# Designing a minibinder for an echinoderm KCTD6-like protein

The surface this binder covers is a patch of methionine, leucine and phenylalanine side chains, bordered by charged residues and loops. It belongs to the BTB/POZ domain-containing protein KCTD6-like from Echinodermata. All structures and binding effects here are computed predictions, not experimental findings.

Target sequence: MDLHEDDVLELNVGGCFYSTNRSTLTRYPDSMLGAMFSGRLPSKVDQCNRYIIDGDGPTFRHVLNFLRRSKLILPDGFKEWDILSIEADFYQIEDLIRLIEKAREQIRRDEERERTRAY

Starting minibinder, 69 residues: SSERARRRFKMLFMYALWELGLEGEEDIEELFEEAYEIFNSIVDDMDELTDEEAVEIIKALIKYIRARR

Co-folded model of the target and the binder:
């Protein structure tokens, strides 16, 4: 059988379960995830052979989607910027940190413009 | 470059915190700056260390700094 992504990893992120390819997790080799899943740093597994990542489980959905698409894609009206920033910094995914910062700055500028325009 | 070394150190520092169960500490930024200062005083070239070797040094530094407080 010729499988390109036969190294599918099962993750336990703060009690939330995810499945993804090793290549997704290592796309940013200078990140903590890149180091852990390329073998430069140890990884731990739980009793069900899921790799343990001690981060915020629900927020990891957004981190993983960034790793999958190399884009910051969030639902309309997303509010949880502080925890997303903290988690991106925890994983040391520099490109994601930068995109979150850029998005938050744009939101601040838009709010200031609306405040000024309304007055 | 020293900018690259600082970024690598921060990634390894965050990993070390996680291994020690300290990722929720309130003074992480202060701890980071002190650990980085001491690390640079005792390690000449970070590129000569594996990630695992550097993490062991960083864990020892974190424990040392916390014990002084």
């Amino acid at each position: 059988m010729d499988l390109h992504e036969d190294d599918v990893l099962e993750l336990n992120v703060g009690g939330c379960f995810y499945s993804t390819n090793r290549s997704t997790l290592t796309r940013y080799p200078d990140s903590m995830l890149g180091a852990m899943f390329s073998g430069r740093l140890p990884s731990k597994v739980d009793q069900c052979n899921r790799y343990i990542i001690d981060g915020d489980g629900p927020t990891f959905r957004h981190v993983l989607n960034f790793l999958r698409r190399s884009k910051l894609i969030l639902p309309d009206g997303f509010k949880e910027w502080d925890i997303l920033s903290i988690e991106a910094d925890f994983y040391q995914i520099e490109d994601l940190i930068r995109l979150i910062e850029k998005a938050r700055e744009q939101i601040r500028r838009d709010e200031e413009r609306e405040r000024t325009r309304a007055y | 470059s020293s900018e690259r070394a600082r970024r690598r150190f921060k990634m390894l520092f965050m990993y070390a915190l996680w291994e020690l169960g300290l990722e929720g500490e309130e003074d992480i930024e202060e701890l980071f700056e002190e650990a980085y200062e001491i690390f640079n005083s005792i390690v000449d070239d970070m590129d000569e260390l594996t990630d695992e070797e550097a993490v062991e040094i960083i864990k020892a530094l974190i424990k040392y700094i916390r014990a002084r407080r």

Each design modifies the parent sequence, meaning the best so far. Substitutions are always in the binder, and they carry forward only when predicted binding improves.

## The first helix and its adjoining loop

What happens with histidine in place of Lys10 and aspartate in place of Glu23? Lys10 forms a salt bridge with target Asp89 and touches Gln92, while Glu23 lies near the target's similarly charged Asp54. Predicted affinity falls sharply, and no reliable binding arrangement emerges. Mostly uncharged histidine may forfeit the bridge while aspartate preserves the repulsion.

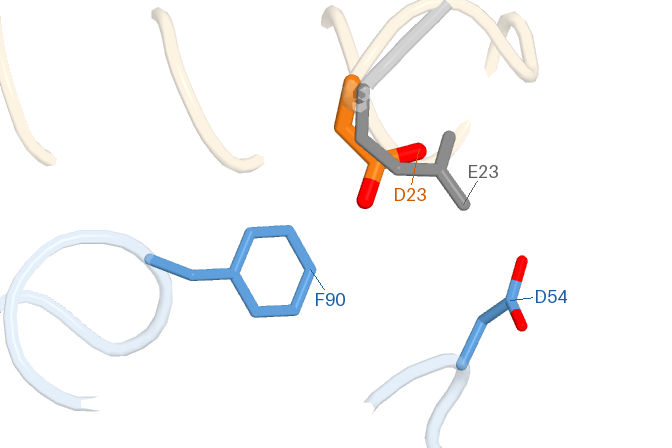
Aspartate in place of Glu23, overlaid on the parent pose, with the old side chain gray, the new orange, and target Asp54 and Phe90 blue. Only one of the repeated predictions is pictured each time, with dashes for its possible hydrogen bonds; the discussion ignores those that don't recur across predictions.

How does the binder fare with histidine in place of Trp18 and glutamine in place of Glu52? Trp18 rests against target Met36, Asp54 and Phe90; Glu52, in the third helix, meets target Pro42. Predicted binding is essentially unchanged. His18 keeps the Asp54 and Phe90 contacts, suggesting that a smaller ring suffices, and Gln52 only grazes the target.

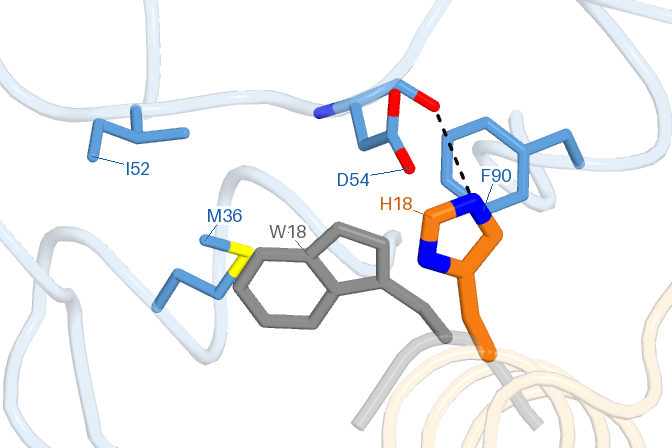
Histidine in place of Trp18, beside target Met36, Ile52, Asp54 and Phe90.

What about leucine in place of that same Trp18, with aspartate in place of Gly24, a loop residue without a steady partner? Predicted binding is greatly reduced, with no dependable placement. Leucine may fit poorly, or the loop may need glycine's flexibility.

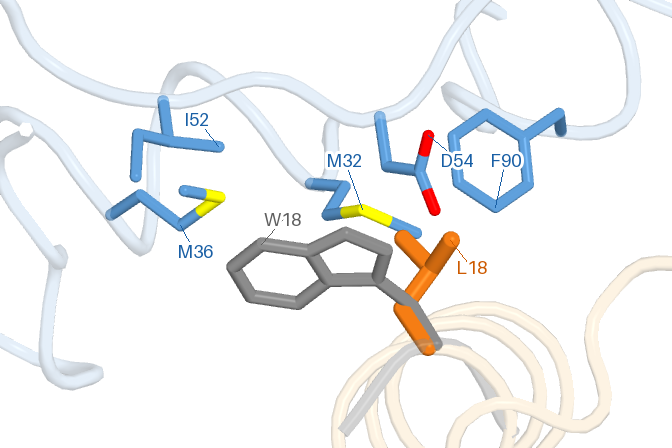
Leucine in place of Trp18, overlaid on the parent pose near target Met36, Asp54 and Phe90.

What follows from alanine in place of Met11 and asparagine in place of Trp18? Met11 lies against target Ser31, Met32, Ala35 and Gln92. Predicted affinity falls. Ala11 reaches only Ser31 and Gln92, and Asn18 hydrogen-bonds to the target backbone at Ile52 and Asp54. Binder Leu12 and Tyr15 lose target Leu41, and Tyr15 loses its bond to Pro42, which may outweigh the new contacts.

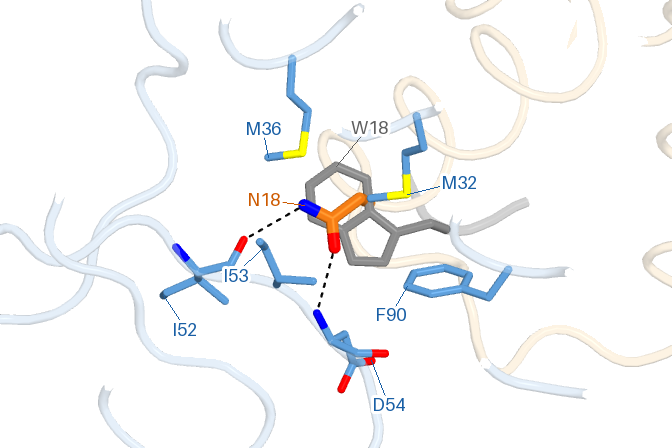
Asparagine in place of Trp18, near target Met32, Ile52 and Asp54.

## The hydrophobic patch and the third helix

What is the effect of arginine in place of Trp18 and tyrosine in place of Met11, Glu23 and Asp51? Met11 and Trp18 cover the hydrophobic patch, Glu23 neighbours target Asp54, and Asp51 pairs with target Arg40. Predicted affinity drops steeply, and the binder sits differently. Tyr11 and Tyr51 touch the target, but Arg18 and Tyr23 find no steady partner. Losing both the tryptophan packing and the salt bridge may be responsible.

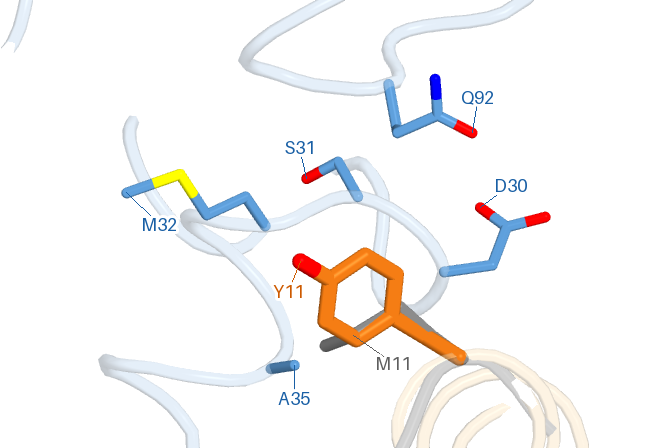
Tyrosine in place of Met11 near target Ser31, Met32 and Gln92, with the parent overlaid on the new pose.

Does anything change with serine in place of Glu23, near target Asp54, and proline in place of Glu52, against target Pro42? Predicted binding stays about level. Both new residues merely brush the target, suggesting that neither glutamate is essential.

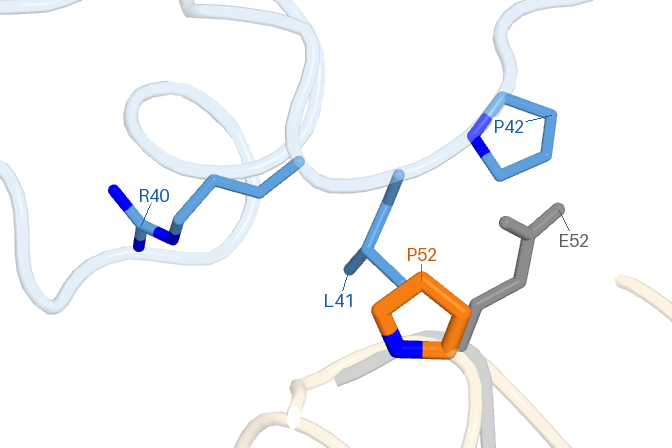
Proline in place of Glu52, beside target Arg40, Leu41 and Pro42.

How does a design fare with asparagine in place of Arg7, tyrosine in place of Leu12, proline in place of Glu23 and isoleucine in place of Val55? Leu12 rests on target Leu41, which Val55 skims; Arg7 grazes target Gln92, and Glu23 neighbours Asp54. Predicted binding is much reduced, leaving no trustworthy complex. Crowding by tyrosine or loop strain from proline could contribute.

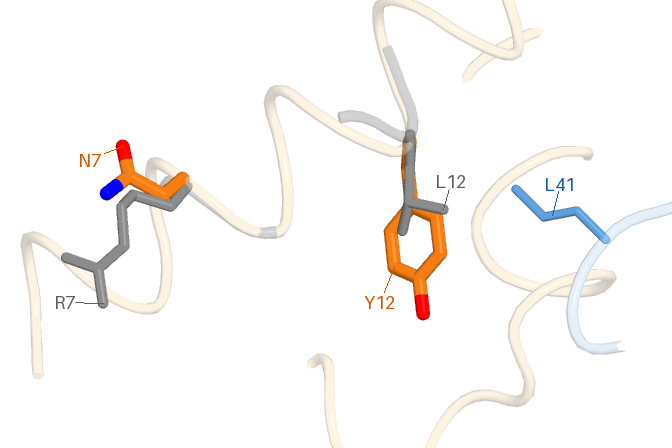
Asparagine in place of Arg7 and tyrosine in place of Leu12, overlaid on the parent pose with target Leu41.

Returning to the glutamates near target Asp54 and Pro42, what about phenylalanine in place of Glu23 and aspartate in place of Glu52? Predicted affinity hardly moves. Phe23 meets target Phe90 as binder Met14 loses it, perhaps an even trade, while Asp52 makes only glancing contact.

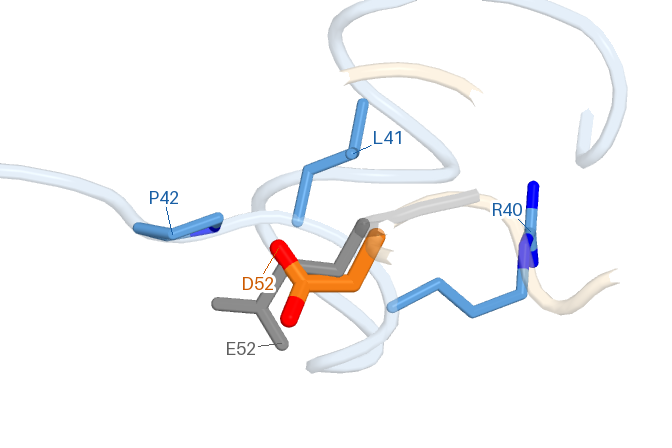
Aspartate in place of Glu52, beside target Arg40, Leu41 and Pro42.

What comes of valine in place of both Lys10 and Trp18, serine in place of Met11 and phenylalanine in place of Leu12? The original residues span target Asp89, Phe90, Met32 and Leu41. Predicted affinity falls a long way, and the binder finds no convincing position. Reshaping so much of the contact face probably disrupts its fit.

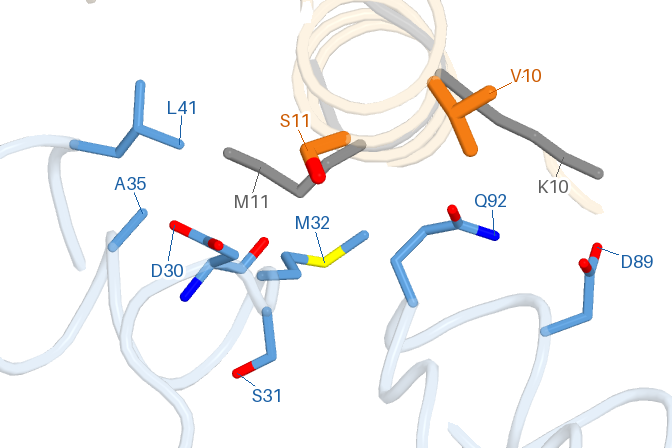
Serine in place of Met11 and valine in place of Lys10, overlaid on the parent pose near target Met32, Asp89 and Gln92.

## Around target Asp54 and Lys44

What do arginine in place of Glu3 and lysine in place of Glu23 do? Glu3 has no steady partner, and Glu23 faces target Asp54. Predicted affinity rises, and this design becomes the parent sequence. Lys23 hydrogen-bonds to the Asp54 backbone and leans on target Phe90. Since Arg3 makes no lasting contact, the likelier cause is lysine, which adds contacts while removing a repulsion.

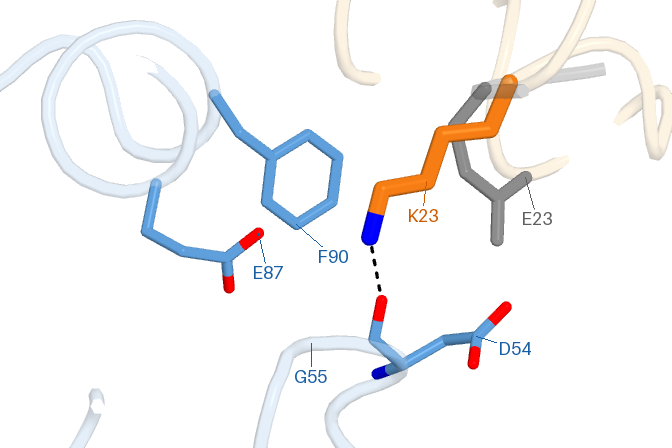
Lysine in place of Glu23, near target Asp54, Glu87 and Phe90.

What happens with arginine in place of Lys10, alanine in place of Met11, asparagine in place of Trp18 and tyrosine in place of Glu19? Lys10 pairs with target Asp89, Met11 and Trp18 cover the hydrophobic patch, and Glu19 lacks a steady contact. Predicted binding is improved, and all four substitutions carry forward.

Arg10 keeps the salt bridge, Asn18 bonds to the target backbone at Ile52 and Asp54, and Tyr19 lies against target Pro42 and Lys44, bonding to Lys44 through its own backbone. Binder Lys23 also pairs with target Glu87. Ala11 and Asn18 reduce predicted binding in the starting sequence, so their value may depend on neighbours such as Tyr19 and Lys23.

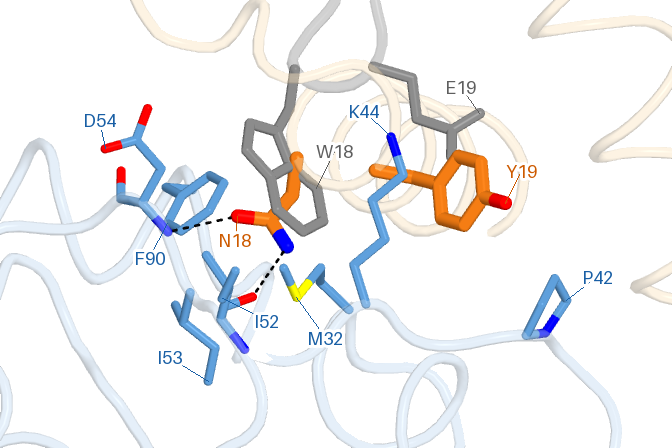
Asparagine in place of Trp18 and tyrosine in place of Glu19, near target Pro42, Lys44, Ile52 and Asp54.

What about lysine in place of Tyr15 and serine in place of Tyr19? Tyr15 touches target Met36 and Leu41 and bonds to the Pro42 backbone; Tyr19 covers target Pro42 and Lys44. Predicted binding is severely reduced, with no reliable docking. The rings probably supply packing that these polar replacements cannot, though their separate contributions are unknown.

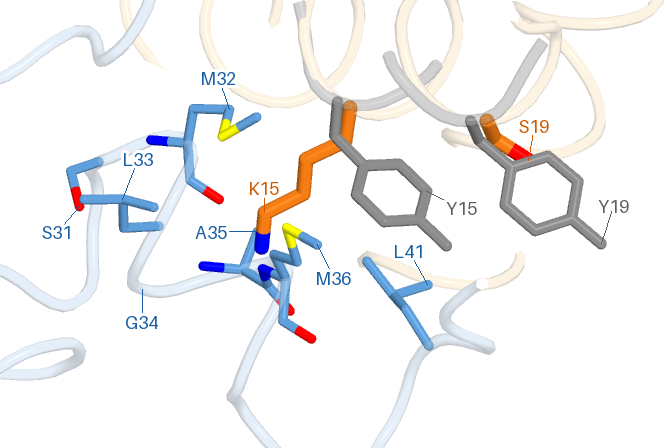
Lysine in place of Tyr15 and serine in place of Tyr19, overlaid on the parent pose near target Met32, Met36 and Leu41.

## The polar rim

How do leucine in place of Arg10 and arginine in place of Glu52 fare? Arg10 contacts target Asp89 and Gln92, and Glu52 now touches target Arg40. Predicted affinity falls. Leu10 keeps Gln92 but cannot form the salt bridge, a loss that may outweigh Arg52 reaching target Leu41 and Pro42 and binder Arg7 pairing with target Glu94.

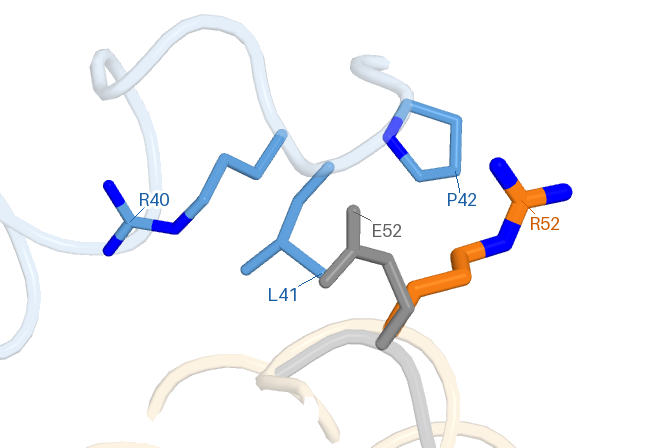
Arginine in place of Glu52, beside target Arg40, Leu41 and Pro42.

What results from isoleucine in place of Ala11 and alanine in place of Lys23? Ala11 touches target Ser31 and Gln92, while Lys23 engages target Asp54, Glu87 and Phe90. Predicted affinity rises, giving a new parent sequence. Ile11 also reaches target Asp30, and binder Arg7 gains hydrogen bonds to Asp30 and Gln92. Ala23 gives up the Glu87 bridge but still touches Phe90 and bonds to Asp54 through its own backbone. Fuller packing around Ile11 plausibly drives the gain.

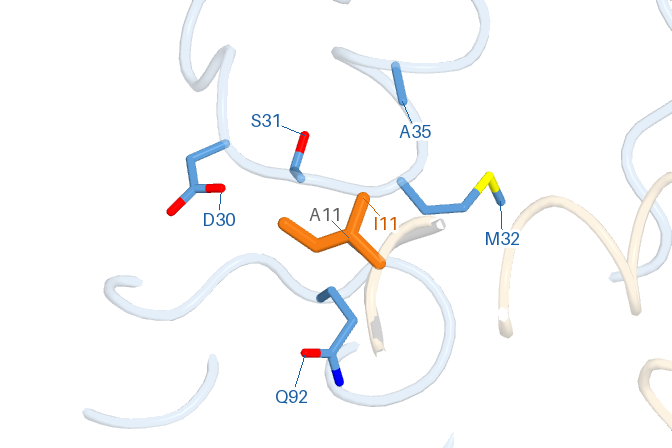
Isoleucine in place of Ala11, near target Asp30, Ser31 and Gln92.

What changes with lysine in place of Arg10 and glutamine in place of Asn18? Arg10 pairs with target Asp89, and Asn18 bonds to target Ile52 and Asp54. Predicted binding is reduced. Lys10 misses the bridge here, although it forms one in the starting design. Gln18 gains target Met36 but loses the Ile52 bond, and binder Leu22 and Ala23 lose their backbone bonds to Asp54. The longer amide may displace the loop.

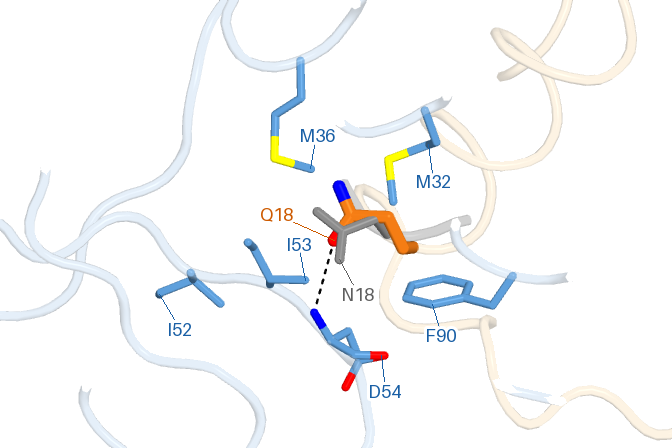
Glutamine in place of Asn18, near target Met36, Ile52 and Asp54.

What follows from leucine in place of Tyr19, asparagine in place of Gly21, phenylalanine in place of Ala23 and glycine in place of Asp51? On the target, Tyr19 meets Lys44, Gly21 skims Asp54, Ala23 touches Asp54 and Phe90, and Asp51 pairs with Arg40. Predicted affinity falls markedly. Leu19 and Asn21 both contact Lys44 and Phe23 adds target Ile86 and Glu87, so contacts explain the drop only partly. Gly51 loses the salt bridge and may loosen its helix.

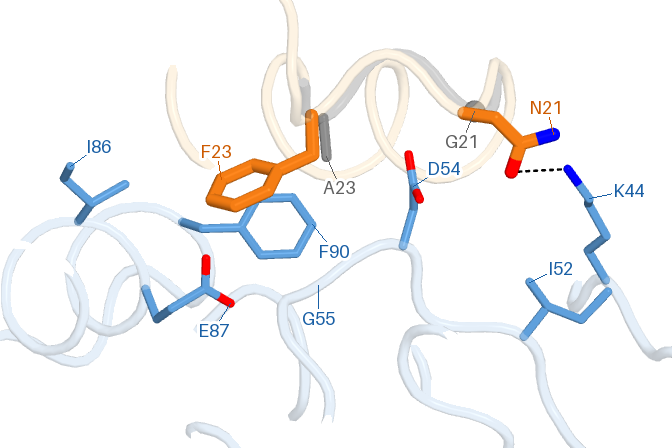
Phenylalanine in place of Ala23 and asparagine in place of Gly21, near target Lys44, Asp54, Glu87 and Phe90.

## The interface as a whole

The best design is the one introducing Ile11 and Ala23, with predicted binding far better than at the start. It also carries Arg3, Arg10, Asn18 and Tyr19.

Its sequence: SSRRARRRFRILFMYALNYLGLAGEEDIEELFEEAYEIFNSIVDDMDELTDEEAVEIIKALIKYIRARR

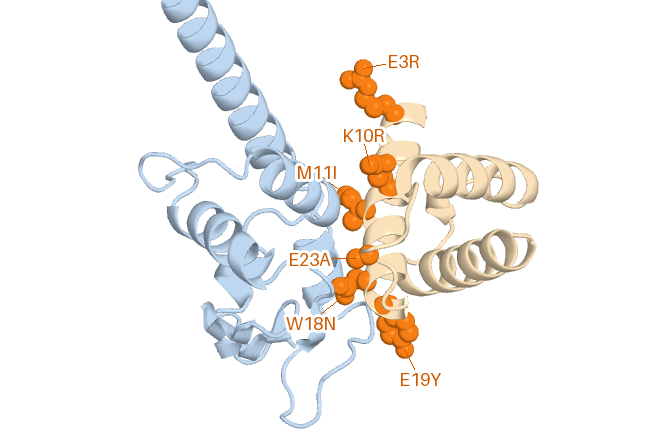
The final complex, with the target pale blue, the binder pale orange and side chains that differ from the start as orange spheres.

The predictions favor a first helix that combines nonpolar packing with polar anchors, although no substitution is tested alone. Binder Ile11 fits beside target Ser31, Met14 covers target Met32 and Phe90, Tyr15 covers target Met36 and Leu41, and Tyr19 rests on target Lys44. In this setting, a short amide at binder position 18 suits the target backbone at Ile52 and Asp54. At the rim, binder Arg7, Arg10 and Asp51 complement target Glu94, Asp89 and Arg40, respectively.

Binder position 23 accepts several side chains, and alanine suffices when the loop backbone bonds to target Asp54. Binder position 52 is also fairly tolerant. The predictions argue against negative charge beside target Asp54, removing both contact tyrosines, sacrificing the salt bridges to target Asp89 or Arg40 and, more tentatively, placing a bulky ring at binder position 12.